The target is bL17, a protein of the large ribosomal subunit of Ureaplasma parvum serovar 3. The site spans a helix, several strands bearing hydrophobic side chains, and neighbouring loops, with charged residues scattered among them.

Target sequence: MSYINKPGKTRAWRKMVSRQQVSDVISHGSIVTTKTKAKESQRHVDHLITLAKKNTLASRRAAAAILLGTNQHSADDLLRKLFNELGPKYANRAGGYTRVIKLGNRPGDNTEEAVLQLV

The binder is an antibody Fv. Its heavy-chain and light-chain residues are marked HC and LC and numbered sequentially along each chain; unmarked residues belong to the target.

Starting design: VH: QVQLVQSGAEVKKPGSSVKVSCKASGGTSTKVSYSWVRQAPGQGLEYLGYIITFVDFVNYNEKFKGRVTITADKSTSTAYMELSSLRSEDTAVYYCARGSSKHGSYYGGMDVWGQGTMVTVSS VL: DVVMTQSPLSLPVTLGQPASISCRSSQSLDDSRYPPSVNWFQQRPGQSPRRLIYHVSNLDSGVPDRFSGSGSGTDFTLKISRVEAEDVGVYYCMQYSRLSNTFGQGTKLEIK

Structure prediction before any mutation:
């Protein structure tokens, strides 16, 4: 099979990778990734928690469109965790539901790594 | 310059638990990870999990989820791996290995290895 | 999980000749959010593993330059330009990602 999309990966592919990272944070509470991806995913995780705090039918549908299953949880399990656990946990917090902790640059390719985790 | 010294060999019965320690010496950095790897007699290396000591992050091999607990005590520079519900198949040498950003990465570094701890599970 | 498959599993080599060990991942490591990460380890008889190569191609301190690593995607290679007697042992590749680490099954290198 040819990997014809390798040199110019599609927008849909990059979106799927981002959804997986965000879902992994909800599922495991934290992930290790690049600093750039951690900052990008942080916005999406904070958005999901804002949706969970609203807790309307529309907000549930919006969150369901983002979440993917992980190794440990189905997408439905993550949706339940998001709305039943994380929403109430952050009910009295106005924002900043996650943090990015820098791990430094790895030698070789000098990629800056970070942990993205729920507060 | 950094050395990892592991606790001594253990003989355990099926159904019990074992806790192996791994003490780092010769280094001063508190920003490290500890990985755990085992090797059954005559077999290859098998990853168990790792801990990044300064960010409350632990990763486990899914095969061992629910049976492996990895912890660390930064004040003593010691990591621990506990394996519960032991079976004869868990007989292996258990290694710890260290990682840091300066010597690779926290989650795959493994630049310094302990001497190994033989755990024998016999019925 | 990403499965790492090594080839060959047994590698008899004449002293002074080159050796090549292949490691193939079950998934492209290029699909990660940054370059794939693969390490190579050597385990001499009766010893703990020793890292030779990190991040695909970077040689560790104190490792002879006759060792080299390369690869991308699903295919990774460890090469020894001239095998010496001290190179006897088992060689493992390991992929590492943010969610899992897995080893290949090992390649036993022996002198003919």
């Amino acid at each position: 099979m040819s990997y014809i999309n390798k040199p110019g990966k599609t927008r849909a592919w990059r979106k799927m990778v981002s959804r997986q990272q965000v879902s992994d944070v909800i599922s495991h509470g934290s992930i290790v990734t690049t600093k750039t991806k951690a900052k990008e995913s942080q916005r999406h995780v904070d958005h999901l928690i804002t949706l969970a705090k609203k807790n309307t039918l529309a907000s549930r549908r919006a969150a369901a469109a983002i979440l993917l299953g992980t190794n440990q949880h189905s997408a439905d399990d993550l949706l339940r965790k998001l709305f039943n656990e994380l929403g109430p946990k952050y009910a009295n917090r106005a924002g900043g539901y996650t943090r990015v902790i820098k791990l430094g640059n790895r030698p070789g390719d000098n990629t800056e790594e970070a942990v993205l985790q729920l507060v | 310059q950094v050395q990892l010294v592991q606790s001594g060999a253990e003989v355990k019965k099926p159904g019990s638990s074992v806790k192996v320690s791994c003490k780092a010496s010769g280094g001063t950095s508190t920003k490290v990870s500890y990985s755990w790897v085992r090797q059954a007699p005559g077999q290859g290396l098998e990853y168990l999990g790792y801990i990044i000591t300064f960010v409350d992050f632990v990763n486990y091999n899914e095969k061992f989820k629910g049976r492996v607990t990895i912890t660390a005590d930064k004040s003593t520079s010691t990591a621990y791996m506990e394996l519960s519900s032991l079976r004869s198949e868990d007989t292996a040498v258990y290694y710890c290995a260290r990682g840091s950003s300066k010597h690779g990465s926290y989650y795959g570094g493994m630049d310094v290895w302990g001497q190994g701890t033989m755990v024998t599970v016999s019925s | 999980d990403v499965v790492m498959t090594q080839s060959p599993l047994s590698l008899p080599v004449t002293l002074g000749q080159p050796a090549s060990i292949s490691c193939r991942s079950s998934q492209s490591l290029d699909d990660s959010r940054y370059p794939p990460s693969v390490n190579w380890f050597q385990q001499r008889p009766g010893q703990s593993p020793r890292r030779l190569i990190y991040h695909v191609s970077n040689l560790d301190s104190g490792v002879p330059d006759r060792f080299s690593g390369s690869g991308s995607g699903t295919d990774f290679t460890l090469k020894i330009s001239r095998v010496e007697a001290e190179d006897v042992g088992v060689y493992y590749c390991m992929q590492y990602s943010r969610l899992s680490n897995t080893f290949g099954q090992g390649t036993k290198l022996e002198i003919k």

All structures and binding effects here are model predictions, and experiments might show something different.

The first mutant, LC Ser32→Asp/Pro35→Gly/His55→Lys, is a poorer predicted binder than the start, our initial reference. In CDR-L1 of the reference, LC Ser32 grazes Trp13 and the LC Pro35 backbone hydrogen-bonds to Arg106. LC His55, in CDR-L2, lies against Arg106 and bonds to the Pro107 backbone. Glycine may loosen CDR-L1 and lysine may repel Arg106, but the mutant cannot be placed reliably enough to tell.

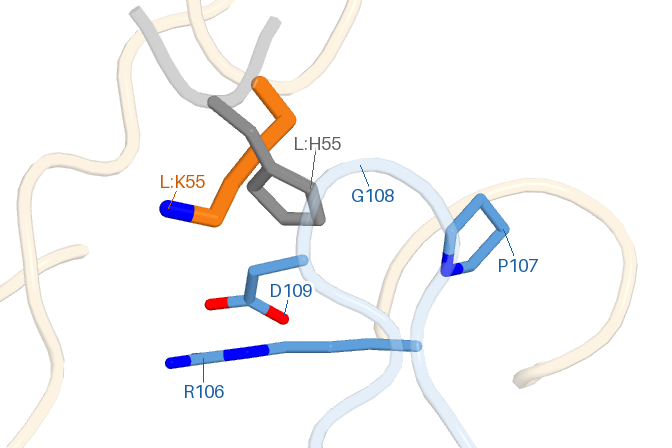
LC His55→Lys beside Arg106, Pro107, Gly108 and Asp109, with the old side chain gray, the new one orange and target residues blue. The close-ups each come from a single predicted structure, whose polar contacts are dashed; the discussion ignores those that don't recur across predictions.

HC Phe57→Thr/LC Pro35→Ile/LC His55→Lys is predicted to be harmful, though with some doubt. It alters the same partners of Arg106 and removes the CDR-H2 ring that covers Ser30, Ile31 and Val32. Threonine offers much less packing surface, but the new pose is uncertain and the three effects cannot be separated.

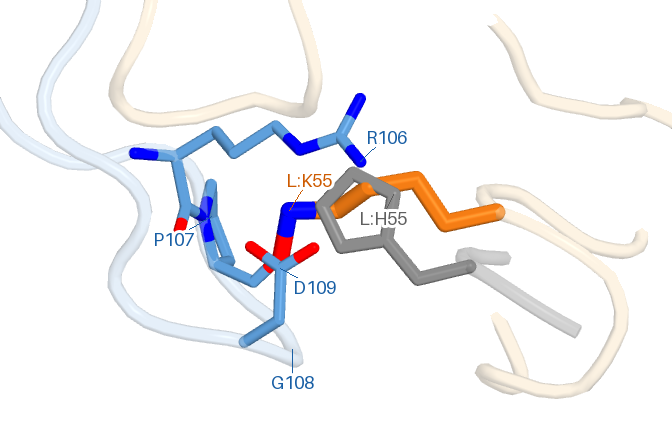
LC His55→Lys with the target stretch from Arg106 to Asp109.

HC Phe57→Gln alone gives a much poorer predicted binder. A flexible polar amide replaces the ring on the Ser30–Val32 strand, and no dependable pose emerges. The likely reading is that this strand needs a broad, largely nonpolar face against it.

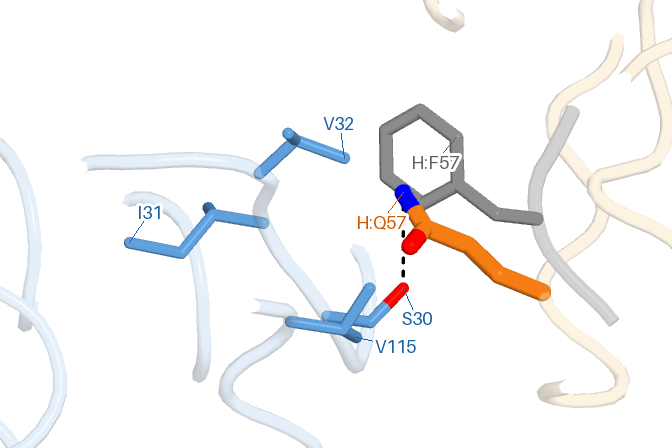
HC Phe57→Gln near Ser30, Ile31, Val32 and Val115.

HC Ser101→Gly, in CDR-H3, is predicted to be harmless but brings no gain. The serine only brushes Leu103 and Asn105–Pro107, and glycine is similarly peripheral. Elsewhere, HC Tyr107 loses its hold on Glu113, while new contacts include a salt bridge from LC Asp30 to Lys9, so the changes may cancel.

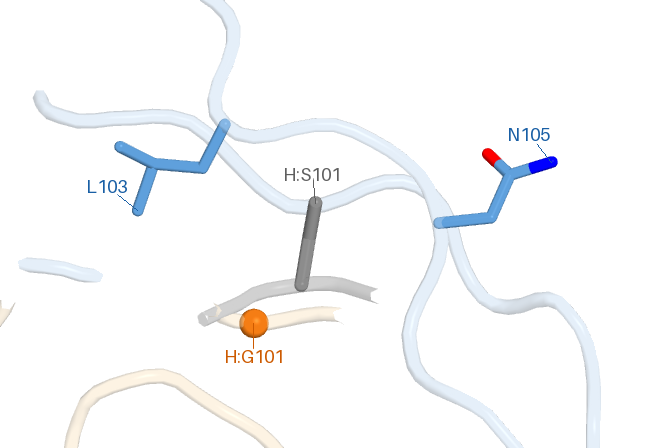
HC Ser101→Gly beside Leu103 and Asn105.

LC Tyr34→Asn leaves predicted binding about where it was. This CDR-L1 tyrosine rests on Thr33, Thr34, Arg106 and Thr111 and hydrogen-bonds to Glu113, so one would expect its loss to cost something. The contacts do not explain the result, and the mutant's placement is uncertain.

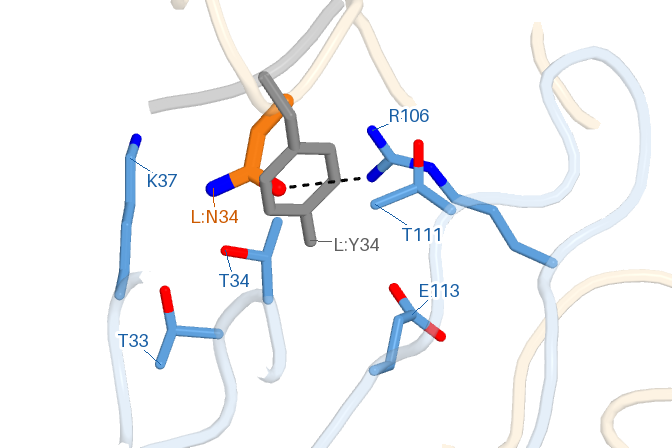
LC Tyr34→Asn among Thr33, Thr34, Arg106, Thr111 and Glu113.

With LC Arg33→Tyr, the prediction is again neutral. The arginine, also in CDR-L1, lies against Val17, Gln21 and Lys37. Tyrosine contacts Met16, Lys37 and Glu40, hydrogen-bonds to the Met16 backbone, and uses its own backbone to bond to Thr34 and Lys37. New hydrogen bonds need not pay off, since they replace bonds to water. The start remains the reference.

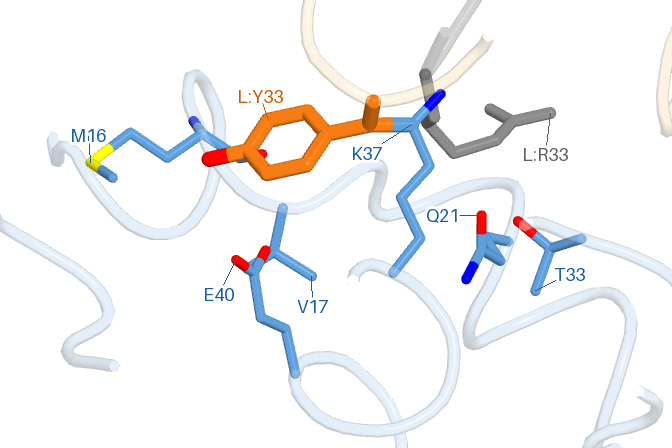
LC Arg33→Tyr with Met16, Val17, Gln21, Lys37 and Glu40.

HC Phe57→Tyr/LC Arg33→Tyr/LC Arg98→Ser is a much better predicted binder and becomes the reference. HC Tyr57 preserves the aromatic cover over Ser30–Val32. LC Tyr33 now sits on Val17 and Gln20 of the helix, with its backbone bonded to Gln21. In CDR-L3, where LC Arg98 had no lasting contact, serine fits against Val32 and hydrogen-bonds to its backbone.

A small polar residue may let that loop approach the strand, and shedding two arginines may suit a site containing Lys37 and Arg106. No single substitution can take the credit, however: the only one tested alone, LC Arg33→Tyr, was neutral.

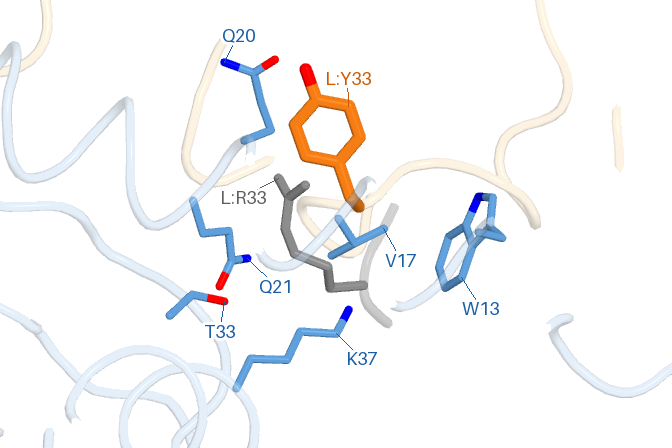
LC Arg33→Tyr with Trp13, Val17, Gln20, Gln21, Thr33 and Lys37.

LC Tyr33→Met is predicted to be helpful and is carried forward. Methionine keeps the packing on Val17 and Gln20 and the backbone bond to Gln21, so the contacts themselves do not account for the gain. Perhaps a flexible, nonpolar chain follows the helix surface more easily than a rigid ring.

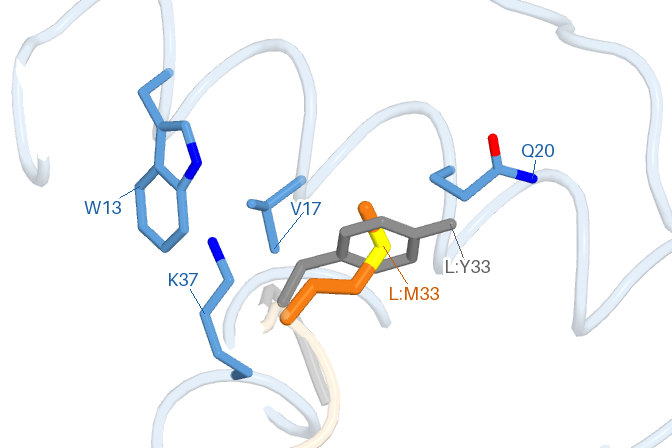
LC Tyr33→Met near Trp13, Val17, Gln20 and Lys37.

LC Pro36→Ser yields a better predicted binder and joins the reference. Either residue makes only glancing contact with Arg106, but the surrounding CDR-L1 backbone changes partners: LC Asp30 gains a hydrogen bond to Lys9, and LC Pro35 loses its bond to Arg106. The benefit is plausibly indirect, with the loop settling differently once the proline's constraint is lifted.

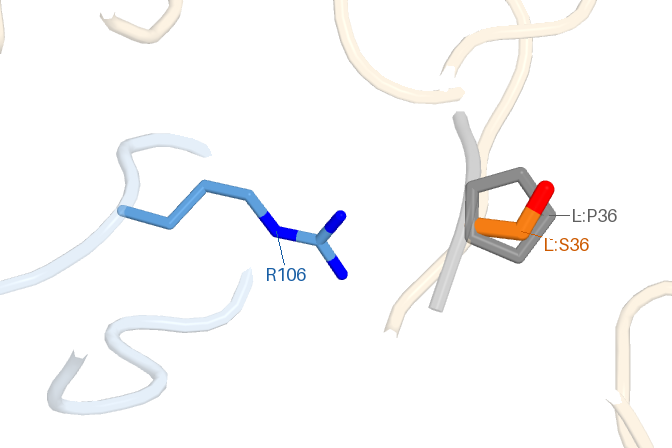
LC Pro36→Ser beside Arg106.

HC Ser101→Phe/LC Pro35→Gln/LC His55→Thr is predicted to be very harmful. Each new side chain finds a partner. HC Phe101 reaches Leu103, LC Gln35 keeps the proline's contact with Thr34 and adds Thr111 and a hydrogen bond to Lys37, and LC Thr55 meets Arg106, whereas the reference histidine now lies on Gly108 and Asp109. But the pose shifts, and HC Val55, HC Tyr106 and HC Tyr107 come off Val115, Leu103 and Val32, respectively. That lost hydrophobic packing probably outweighs the local gains.

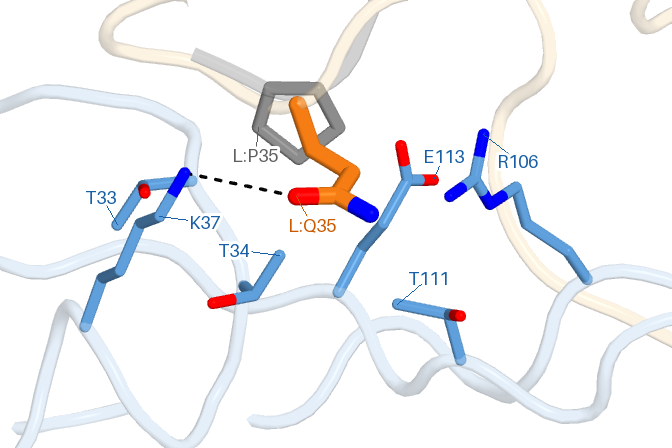
LC Pro35→Gln among Thr33, Thr34, Lys37, Arg106, Thr111 and Glu113.

HC Ser101→Asp makes no appreciable difference to predicted binding and is not kept. Like serine, aspartate only skims Leu103, Asn105 and Pro107, so its charge can presumably stay in water. A few contacts are exchanged elsewhere without evident net effect.

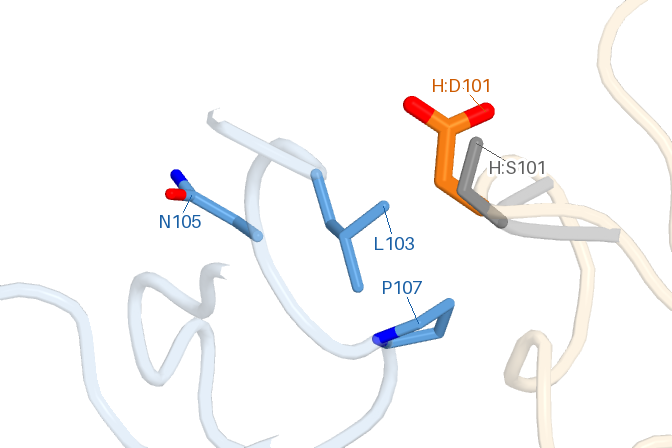
HC Ser101→Asp near Leu103, Asn105 and Pro107.

The framework substitution LC Tyr54→Ile is predicted to be harmless, with no advantage over the reference. The tyrosine leans on Pro107, while the shorter isoleucine makes no persistent contact. Either that packing matters little, or new contacts compensate, such as a hydrogen bond from HC Glu62 to Gln72.

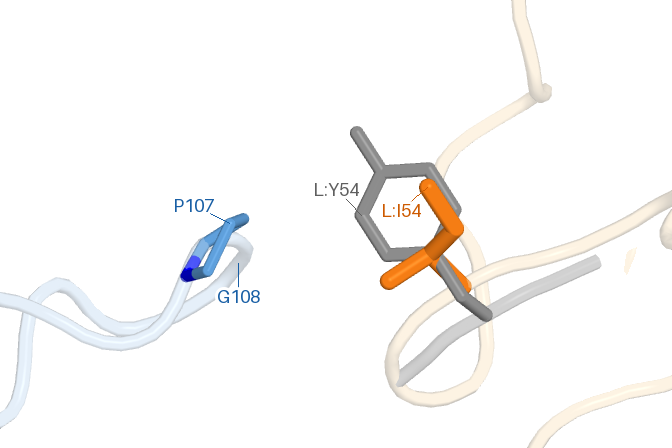
LC Tyr54→Ile beside Pro107 and Gly108.

HC Tyr107→Arg/LC Pro35→Gln/LC Asn58→His is a far poorer predicted binder. In CDR-H3, HC Tyr107 contacts Val32 and hydrogen-bonds to Glu113. Arginine keeps Val32 and forms a salt bridge with Glu113, but also brings its positive charge close to Arg106. LC Gln35 stays on Thr34 and makes a backbone bond to Arg106, LC His58 closes on Gly108, and LC Met33 loses Gln20. Repulsion is a plausible contributor, though the disturbance to CDR-L1 could matter as much.

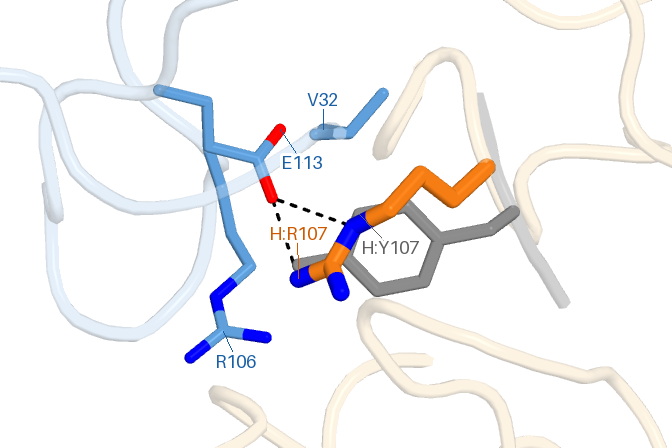
HC Tyr107→Arg with Val32, Arg106 and Glu113.

For LC Met33→Gly/Pro35→Gly/His55→Lys, the predicted harm is large. The methionine's packing on the helix disappears, as does the proline's on Thr34, and lysine merely grazes Pro107 where histidine covered Gly108 and Asp109. The binder shifts, and LC Tyr34 loses the hydrogen bond it makes to Asp24 in the reference. Two glycines remove contact surface and probably make CDR-L1 more costly to order.

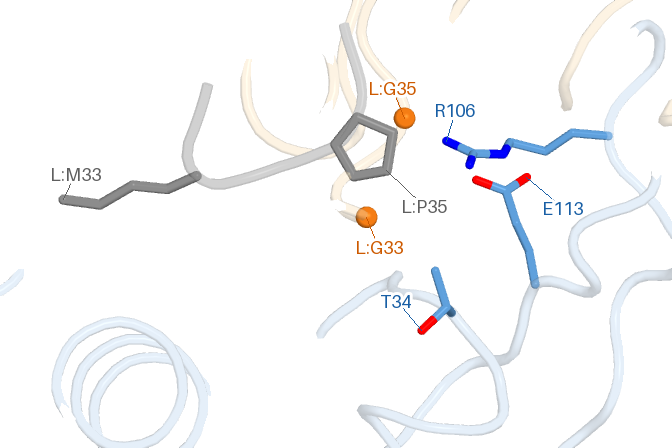
LC Met33→Gly/Pro35→Gly near Thr34, Arg106 and Glu113, with the old binder superimposed on the new pose.

HC His103→Ser/LC Ser32→Asp/LC Pro35→Gly comes out as a much poorer predicted binder. HC position 103 hardly reaches Pro107 with either side chain, while LC Asp32 and LC Gly35 give up a faint touch on Trp13 and the packing on Thr34. More telling, the unchanged LC Met33 leaves Val17 and Gln20 for Thr34 and Thr111. This suggests a rearranged CDR-L1, although the glycine cannot be singled out as the cause.

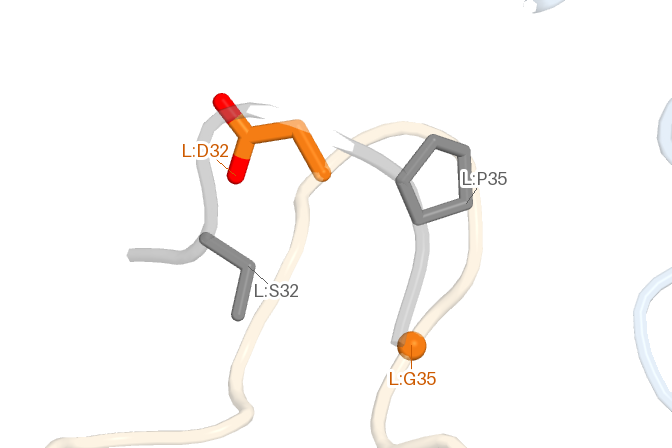
LC Ser32→Asp/Pro35→Gly, with the old binder superimposed on the new pose.

The best design overall carries HC Phe57→Tyr/LC Arg33→Met/LC Pro36→Ser/LC Arg98→Ser. It is a far better predicted binder than the start, and its interface is modelled with confidence.

Final design: VH: QVQLVQSGAEVKKPGSSVKVSCKASGGTSTKVSYSWVRQAPGQGLEYLGYIITFVDYVNYNEKFKGRVTITADKSTSTAYMELSSLRSEDTAVYYCARGSSKHGSYYGGMDVWGQGTMVTVSS VL: DVVMTQSPLSLPVTLGQPASISCRSSQSLDDSMYPSSVNWFQQRPGQSPRRLIYHVSNLDSGVPDRFSGSGSGTDFTLKISRVEAEDVGVYYCMQYSSLSNTFGQGTKLEIK

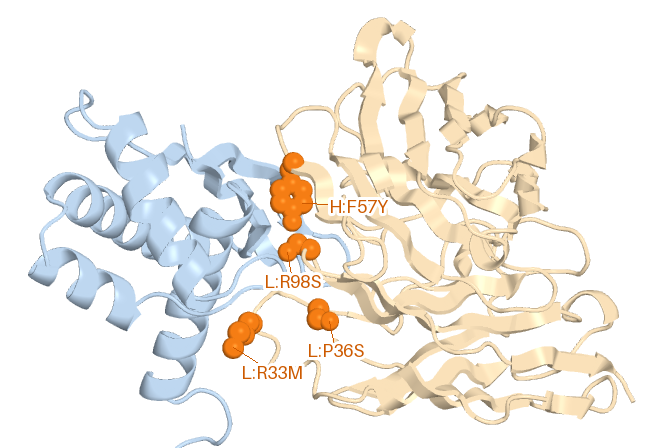
The final complex, with the target pale blue, the binder pale orange and side chains that differ from the start as orange spheres.

The predictions favor a binder that covers the target's strands with aromatic and nonpolar side chains. The clearest case is a ring at HC 57, over Ser30–Val32. Alongside it, HC Phe54 and HC Tyr106 meet Leu103, HC Val55 meets Ile101 and Val115, and HC Tyr107 spans Val32 and Glu113, though none of these is tested alone. On the light chain, the favored arrangement has methionine at LC 33 against the helix, serine rather than proline at LC 36 and, on less direct evidence, serine at LC 98 against the Val32 backbone. LC Tyr34 lies between helix and strand, bonded to Asp24. There is latitude for glycine or aspartate at HC 101 and isoleucine at LC 54.

The predictions argue against replacing the HC 57 ring with a smaller polar side chain. They also favor keeping LC Pro35 and LC His55, since mutants altering either fare worse, or probably so, though always with other substitutions present. With the same caveat, they discourage glycines in CDR-L1, positive charge near Arg106, and new contacts made at the expense of packing on Val32, Leu103 and Val115.